The starting design is a 125-residue nanobody modelled against a dienelactone hydrolase domain-containing protein. All structures and outcomes here are computational predictions, and none has been checked by experiment.

Target sequence: MLRETIDIPTSAGTAEAYVTRPDEHDHPGVLLYMDAIGIRPRLRDMADRIAGWGYVVMVPNLFYRDGTIDDLQPRVDLTVAGNREAFFAEAMPRVHALVPELAAADADIYVHRLQHLPGVRDSPIGCVGYCMGGALSLRSAGLHSNAVAAAASFHGGNLVTDAETSPHLIATRSRARLYLGHADNDPSMPRDKIAVLESAFESAGLLFVSKVYPEAAHGFTMADTPVYQEDGAERHFTALEDLFHHGLMQ

Starting nanobody sequence: QVQLVESGGGSVQAGGSLRLSCAASGTISDLVMMGWFRQAPGKEREGVAALLLMFGLKYYADSVKGRFTVSLDNAKNTVYLQMNSLKPEDTALYYCAAAEDFPEEFFDPEEYDYWGQGTQVTVSA

The two are predicted to dock like this:
């Protein structure tokens, strides 16, 4: 497993990105959009596991305007009472500040950089995202429909909004295979909003799978939090591996 | 487009308990934060508890920590405030509030878009 942190120049500064790959051979590229907790040991482990399936995985620091990976990662055990609350009180302003137009401009840069990394195959890429990253994955699939062949959202929040930039609307422009693993207990994505999303995807003729993960809380894939659901996390890896195999290896 | 209706207020002796309810209706899936505020006669409205809905994260004013618990029943679209070990200084009109955007200050009333009518809590010495 080859691992590095690279610098991605942007008009607003320098975005660090974690890059992981199984070896020096050519592989398809995967863009992994982080959750609000950010790049830290758990997310690197998840990226490494995906890379182990035969991909070059790039994980950009979405909050590069707020600090480096090291500045922003949690310094306390998020499973200890009070620590998660304090961390999210600091992190949520970063999420709020990353408005759709800024995120879209950044995503253009991230897609381009991934496609031009040494050892990334000249072929369509995959996207996957967690929490806020789920929305970004769906939007990237729509905005970069010629580049993205597979995209997934896991415990995505606010995938259906009234805005023109709503993830569910932008994603209808996609040509990718799509997988959505929704958290069962997520007030931002209740069953009626999931149904709205599914109806829009069906009407647009998209190739997709949409599943609600029973009893799962928002963030259920994250083993460094008290909301972790091991069975749901393993199910999501199985689904994601299948999605990328069919979308990127074919 | 969000309506909030509080209930559960009343009179109780010091040391007692009450549970307030806030039933939400309308476009509630657009909400990011819900909170409880209170206003005693002659005082400013102050924050009591807040709930970051997506993550289930709970925040409390120092004066109520360990005594009050905020919670959500997502199936009923209802937020609760369980108030234990009540003191006379907890006497106030209690308001439920909701925000569509993440508040920079969780207990700043101006950050909240929707408000209930309030429910009175009176705690006797």
């Amino acid at each position: 497993m080859l691992r590095e942190t690279i610098d991605i120049p942007t008009s607003a500064g320098t975005a660090e990105a974690y890059v992981t790959r199984p070896d020096e051979h050519d592989h398809p590229g995967v863009l992994l959009y982080m959750d609000a907790i950010g790049i830290r040991p758990r997310l690197r482990d998840m990226a490494d596991r995906i890379a182990g399936w035969g991909y070059v995985v790039m994980v950009p620091n979405l909050f590069y305007r707020d600090g480096t990976i090291d500045d922003l990662q949690p310094r306390v055990d998020l499973t200890v009472a009070g620590n998660r609350e304090a961390f999210f009180a600091e992190a949520m302003p970063r999420v709020h500040a990353l408005v759709p137009e800024l995120a879209a401009a950044d995503a253009d840069i991230y897609v381009h950089r991934l496609q031009h990394l040494p050892g990334v195959r000249d072929s369509p890429i995959g996207c996957v995202g967690y929490c806020m990253g789920g929305a970004l994955s769906l939007r990237s699939a729509g905005l970069h429909s010629n580049a993205v062949a597979a995209a997934a959202s896991f415990h995505g929040g606010n995938l259906v909004t009234d805005a023109e930039t709503s993830p569910h609307l932008i994603a209808t422009r996609s040509r990718a295979r799509l997988y959505l693993g929704h958290a069962d207990n997520d007030p931002s994505m209740p069953r009626d909003k999931i149904a709205v999303l599914e109806s829009a995807f069906e009407s647009a003729g998209l190739l997709f799978v949409s599943k609600v993960y029973p009893e799962a809380a928002h963030g259920f894939t994250m083993a460094d939090t008290p909301v972790y659901q091991e069975d749901g996390a393993e199910r999501h890896f199985t689904a994601l591996e299948d999605l990328f195999h069919h979308g990127l290896m074919q | 487009q969000v309506q909030l209706v509080e209930s559960g207020g009343g009179s109780v002796q010091a040391g007692g308990s009450l549970r307030l309810s806030c039933a939400a209706s309308g476009t509630i899936s657009d909400l990011v934060m819900m909170g409880w505020f209170r206003q005693a006669p002659g005082k400013e409205r102050e924050g009591v508890a807040a709930l970051l809905l997506m993550f289930g994260l709970k925040y409390y004013a120092d004066s109520v920590k360990g005594r009050f618990t905020v919670s959500l029943d997502n199936a009923k679209n209802t937020v609760y405030l369980q108030m234990n070990s009540l003191k006379p200084e907890d006497t106030a009109l209690y308001y439920c509030a909701a925000a569509e955007d993440f508040p920079e200050e969780f207990f700043d009333p101006e950050e909240y878009d929707y408000w209930g009518q309030g429910t009175q809590v009176t705690v006797s010495a």

Residues are numbered sequentially along each chain, not by an antibody scheme. The binder's CDR2 spans a helical stretch of the target and the loops beside it, with Leu53, Met54, Phe55 and Leu57 supplying nonpolar contacts and Tyr59 hydrogen bonding to the backbone of target Glu85. In CDR1, Ser29 and Asp30 meet target Lys193, while the CDR3 residues Phe102 and Phe106 lie along the helical surface. Each trial edits the template, the best design so far, and is compared with it.

## Trial 1: F55Y

F55Y adds a hydroxyl to the CDR2 ring that rests against target Phe88, Met92, Cys131 and His218. Carrying it, the binder forms a predicted interaction about as strong as the template's, and the edit is not kept. Tyr55 retains those contacts and makes a backbone hydrogen bond with target Arg84. The ring probably does most of the work in either form.

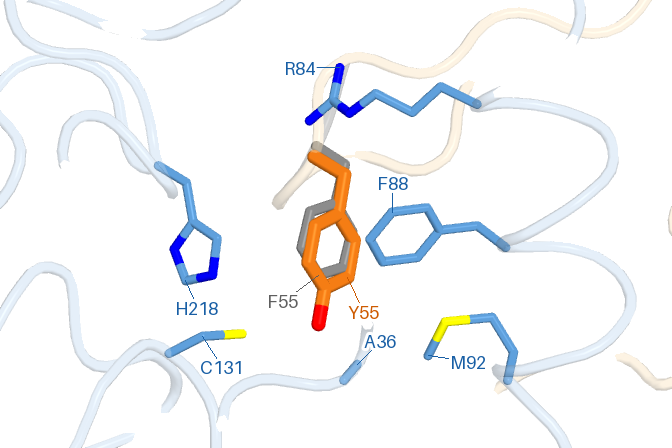
F55Y near target Arg84, Phe88, Met92, Cys131 and His218, with the old side chain gray, the new one orange and target residues blue. Dashes in these pictures mark polar contacts in a single prediction; some don't hold up in repeat predictions, and the text doesn't count them.

## Trial 2: L53I/F102Y/F106Y

L53I/F102Y/F106Y alters a CDR2 leucine touching target Pro187 and the CDR3 rings that lie on target Met92 and Pro93 (Phe102) and Ala89 (Phe106). Predicted affinity is greatly reduced, so the template stands. The variant has no reliable binding pose. Altered branching or poorly accommodated hydroxyls could be responsible, but the edits cannot be judged separately.

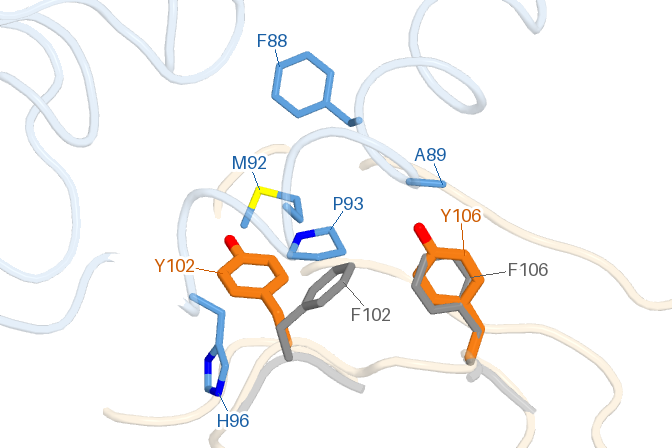
F102Y and F106Y, overlaid on the template's pose, near target Phe88, Ala89, Met92, Pro93 and His96.

## Trial 3: L57H

L57H replaces the CDR2 leucine lying against target Arg84, Glu85 and Phe88. The model points to a severe impairment, and the edit is dropped. The binder can no longer be placed with confidence. Leucine likely suits the target's phenyl ring and the aliphatic parts of its charged side chains better than a flat, polar imidazole does.

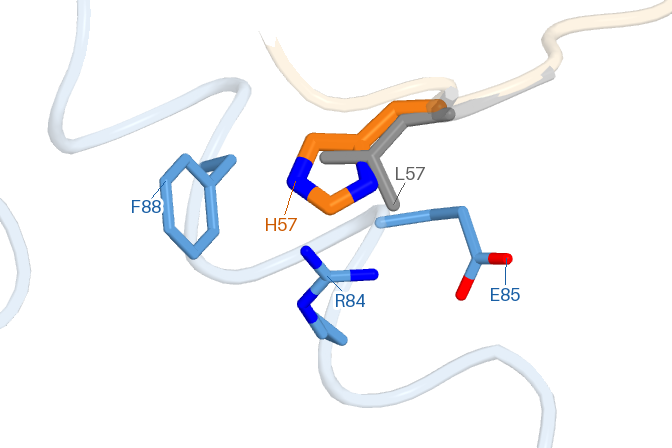
L57H, overlaid on the template's pose, near target Arg84, Glu85 and Phe88.

## Trial 4: M54N

M54N changes the CDR2 methionine that reaches target Gly157 and His218. The variant is predicted to perform far worse than the template and is set aside. No dependable pose emerges. Asparagine is shorter and more polar, so it probably cannot replace methionine's flexible, nonpolar fit against these loops.

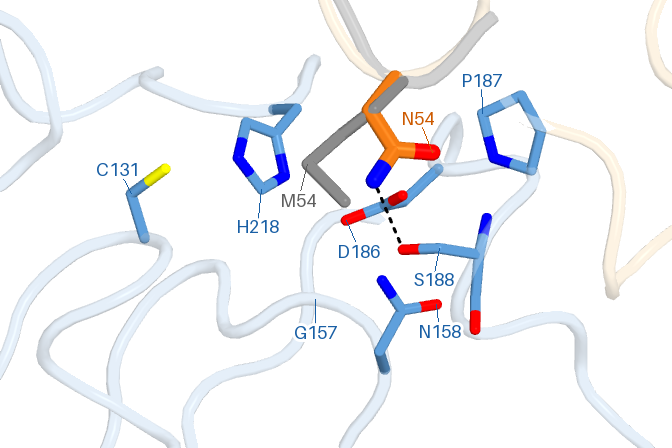
M54N among target Cys131, Gly157, Asn158, Pro187 and His218.

## Trial 5: K58Y

K58Y replaces a CDR2 lysine that only grazes target Glu85. The edit leaves computed affinity about the same and is not adopted. Tyr58 is equally peripheral, which may explain the tolerance. Elsewhere, binder Phe102 gains contact with target Val95 and a backbone hydrogen bond with His96, without evident benefit.

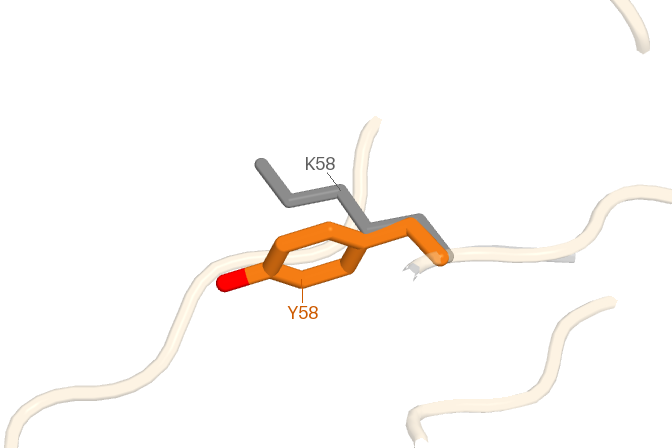
K58Y, with no target residue near enough to be drawn.

## Trial 6: D30Y

D30Y removes a CDR1 carboxylate that forms a salt bridge with target Lys193 but also sits near the like-charged target Asp162. With this edit, the modelled interaction is weaker than the template's, so Asp30 stays. Tyr30 lies against target Thr161 and Asp162 and hydrogen bonds to the latter, including its backbone. The lost salt bridge seems to be worth more than these contacts and the relief of repulsion together.

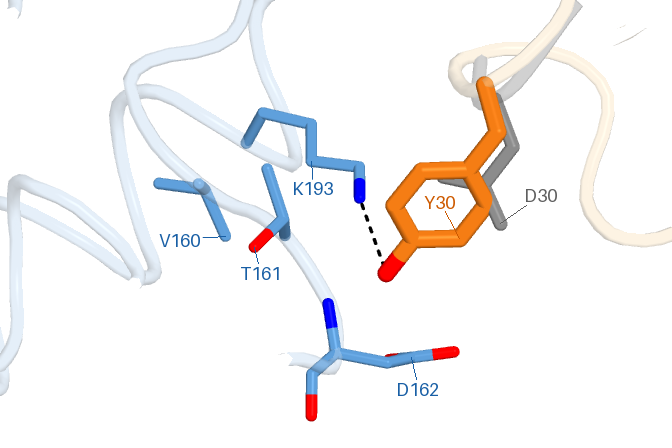
D30Y near target Val160, Thr161, Asp162 and Lys193.

## Trial 7: S29L

S29L replaces the CDR1 serine that touches target Pro190 and Lys193 and hydrogen bonds to the lysine. Predicted affinity falls, and the edit is discarded. Leu29 keeps the packing but loses the hydrogen bond. As in the previous trial, the likely lesson is that target Lys193 favors polar partners over added bulk.

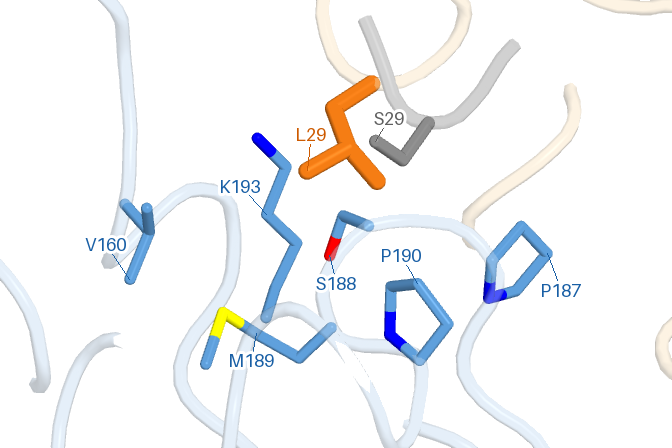
S29L near target Ser188, Pro190 and Lys193.

## Trial 8: D101M

D101M changes a CDR3 aspartate at the fringe of target His96. For predicted binding this is probably a wash, and the template is unchanged. Met101 does settle against the histidine, but a flexible side chain at the rim may bury too little surface to matter.

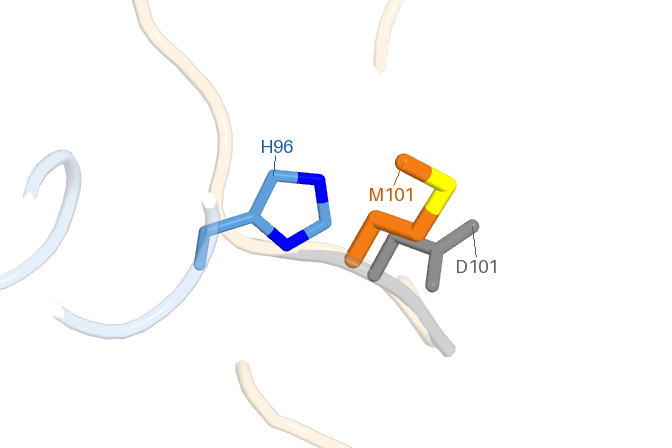
D101M beside target His96.

## Trial 9: V32F

V32F enlarges a CDR1 valine that has no consistent contact with the target. The variant is predicted to perform better and becomes the template. Phe32 just reaches target Met92. The ring may fill space beside that nonpolar side chain or steady the binder's loops, though so light a contact does not fully explain the gain.

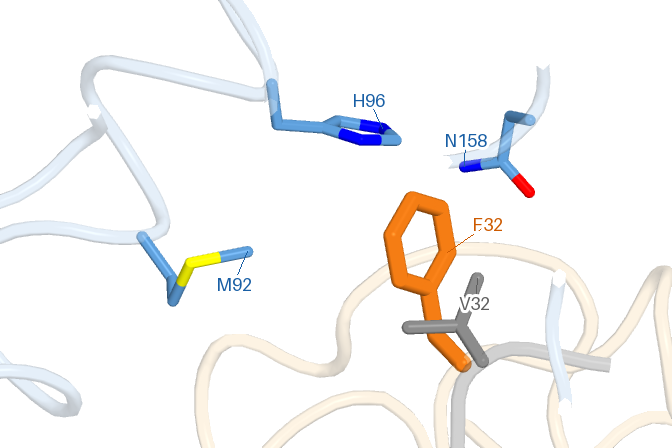
V32F near target Met92, His96 and Asn158.

## Trial 10: F55Y/K58A/F106Y

F55Y/K58A/F106Y revisits the CDR2 ring against target Phe88, Met92, Cys131 and His218, the lysine skimming target Glu85, and the CDR3 ring on target Ala89. The combination boosts predicted affinity and is carried forward.

Tyr55 keeps the same partners, Ala58 stays marginal, and Tyr106 brushes target Phe88, Ala89 and Met92. Binder Leu52 also comes to rest on Met92, so a better fit around that residue may contribute. No single edit can take the credit, and F55Y alone made little difference on the earlier template.

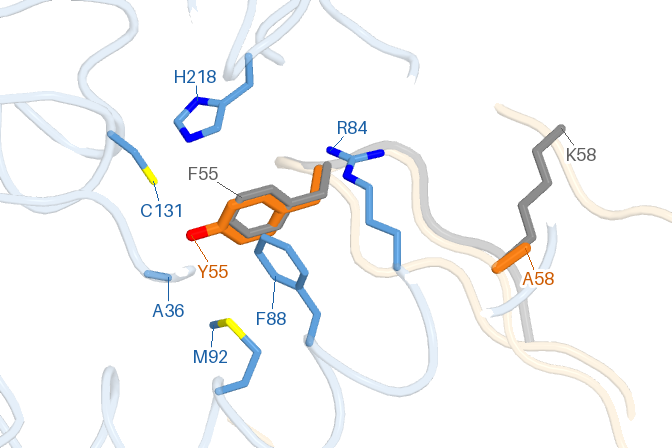
F55Y and K58A, with target Arg84, Phe88, Met92, Cys131 and His218 drawn.

## Trial 11: M54R/A58R/F102M

M54R/A58R/F102M changes the CDR2 residues on target Gly157 and His218 (Met54) and near Glu85 (Ala58), along with the CDR3 ring now on target Met92, Pro93 and His96. The resulting interaction is computed to be far weaker than the template's, and none of the edits is kept.

Arg54 retains methionine's partners, adds target Ser188, and hydrogen bonds to target Asn158 and Ser188. Arg58 remains peripheral and Met102 touches the same residues as before, but binder Ser29 loses target Ser188 and binder Leu52 loses target Met92. A costly burial of charge at position 54 would fit the result for M54N, which also added polarity, although the other edits may share the blame.

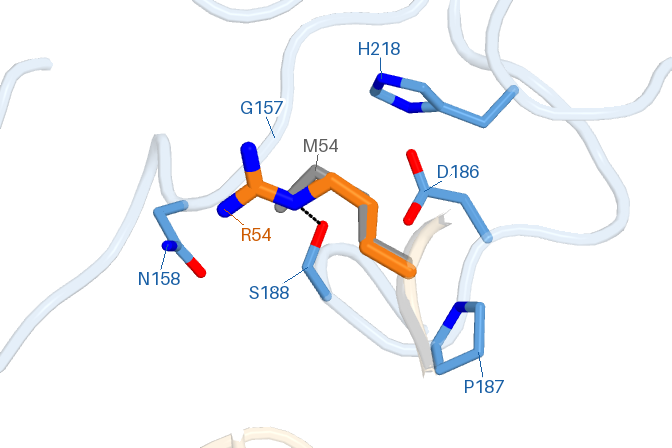
M54R among target Gly157, Asn158, Ser188 and His218.

## Trial 12: G56L

G56L adds a side chain to a CDR2 glycine with no stable target contact. Predicted affinity is essentially unchanged, so the glycine stays. Leu56 meets target Pro187 while binder Leu53 loses its packing there, suggesting that one contact simply replaces the other.

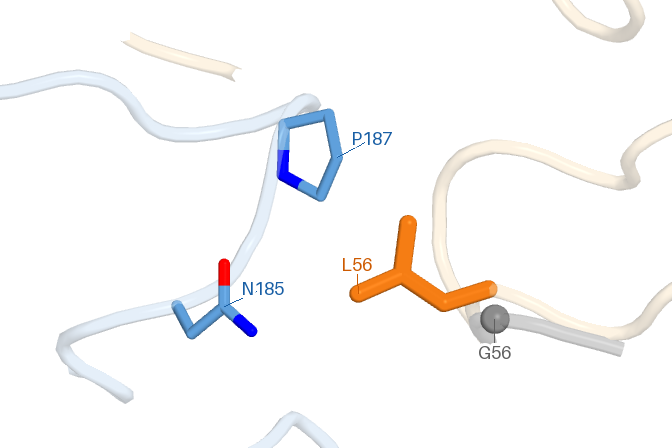
G56L near target Asn185 and Pro187.

## Trial 13: P103V

P103V replaces a CDR3 proline that makes no lasting contact with the target. The prediction is a probable improvement, and this variant becomes the template. Val103 also stays clear of the target, and binder Leu53 loosens from target Pro187, so the contacts do not explain the gain. Removing proline's backbone constraint may let CDR3 settle more comfortably.

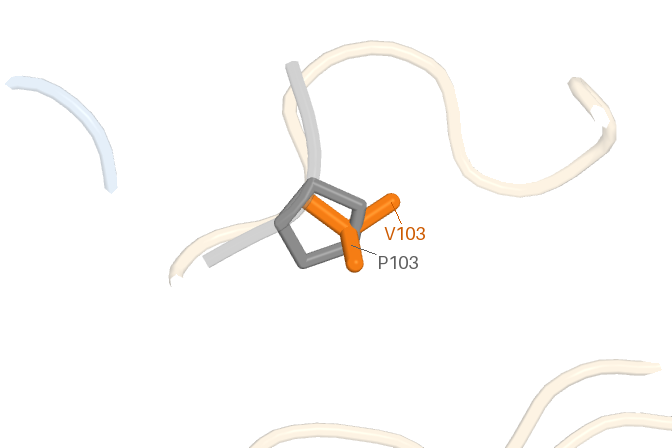
P103V, with no target residue within drawing range.

## Trial 14: L52E/L53N/Y55Q

L52E/L53N/Y55Q puts polar side chains in CDR2, where Leu52 touches target Met92, Leu53 skirts target Pro187, and Tyr55 meets target Phe88, Met92, Cys131 and His218. In the model, the variant performs far worse than the template and is not retained.

Asn53 lies against Pro187, but Glu52 disengages and Gln55 keeps only Phe88. Binder Ser29, Met54 and Leu57 also lose packing on target Lys193, His218 and Arg84, respectively. Together, the edits appear to strip the nonpolar center that seats the rest of the interface.

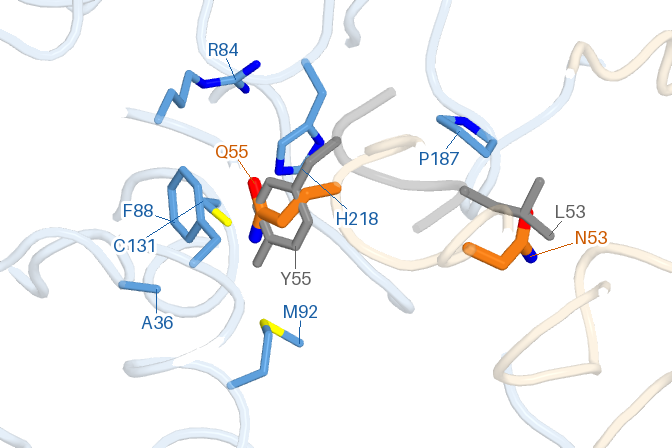
Y55Q and L53N near target Phe88, Met92, Cys131, Pro187 and His218.

## Trial 15: Y55I

Y55I substitutes a branched aliphatic side chain for the CDR2 ring against target Phe88, Met92, Cys131 and His218. It compromises predicted affinity, and Tyr55 stays. Ile55 holds Phe88 and His218 but misses Met92 and Cys131. Binder Met54 also loses target Gly157 and His218, and framework Asn74 shifts from target Pro187 to Pro190. Hydrophobicity alone seems insufficient without the ring's reach and flat shape.

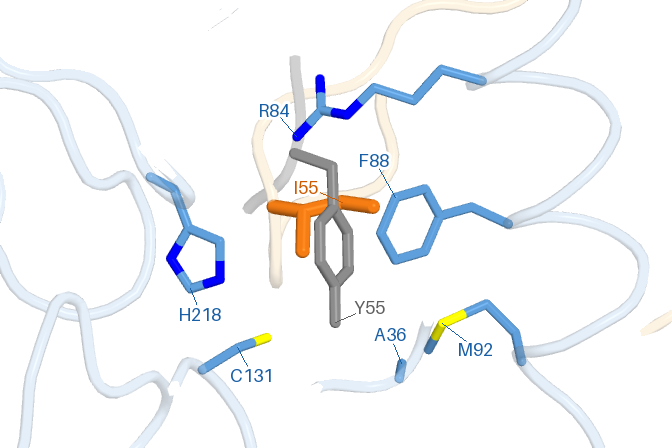
Y55I near target Phe88, Met92, Cys131 and His218.

## Trial 16: Y55R

Y55R puts a long, charged side chain in place of the same tyrosine, again facing target Phe88, Met92, Cys131 and His218. The binder's predicted interaction is far weaker than the template's, and the edit is dropped. The model finds no convincing pose. Arginine has the length, but this largely nonpolar site probably offers little to compensate for burying its charge.

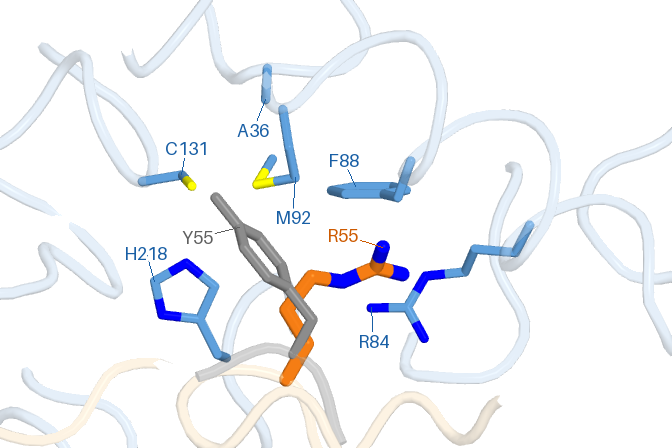
Y55R, overlaid on the template's pose, near target Phe88, Met92, Cys131 and His218.

## The resulting design

The best design comes from trial 13 and carries V32F/F55Y/K58A/P103V/F106Y. It is predicted to bind far better than the start, with a confidently modelled interface.

Final sequence: QVQLVESGGGSVQAGGSLRLSCAASGTISDLFMMGWFRQAPGKEREGVAALLLMYGLAYYADSVKGRFTVSLDNAKNTVYLQMNSLKPEDTALYYCAAAEDFVEEYFDPEEYDYWGQGTQVTVSA

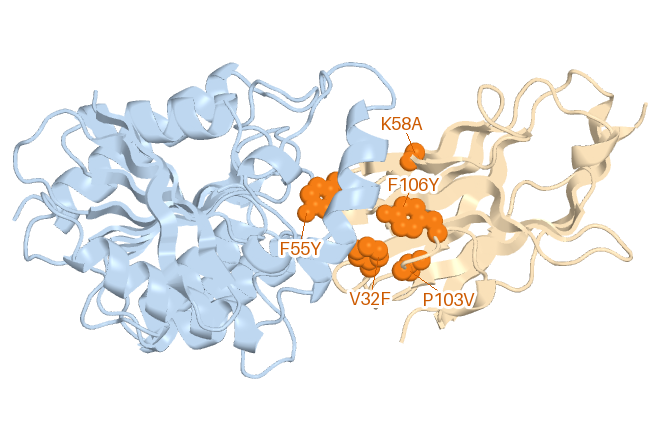
The whole final complex, with the target pale blue, the binder pale orange and side chains that differ from the start as orange spheres.

## What the target favors

The predictions favor a nonpolar CDR2 center. Binder position 55 prefers an aromatic ring, phenylalanine or tyrosine, spanning target Phe88, Met92, Cys131 and His218. It is best flanked by methionine at 54, against target Gly157 and His218, and leucine at 57, against target Arg84, Glu85 and Phe88. In the final model, binder Phe32, Leu52 and Phe102 also gather on target Met92, and Tyr106 covers target Ala89. Binder Tyr59 keeps its hydrogen bond to the target Glu85 backbone, and framework Leu72 and Asn74 touch target Pro187, though these three positions were never varied.

At target Lys193, the predictions favor polar partners: a hydrogen bond from binder Ser29 and a salt bridge from Asp30. Binder positions 56, 58 and 101 look tolerant, while valine is preferred to proline at 103 despite lying off the interface. The models argue against polar or charged replacements at 54 and 57, losing the ring at 55, and trading the Lys193 bonds for bulk. Extra contacts alone are a poor guide, since several variants gain them with no predicted benefit.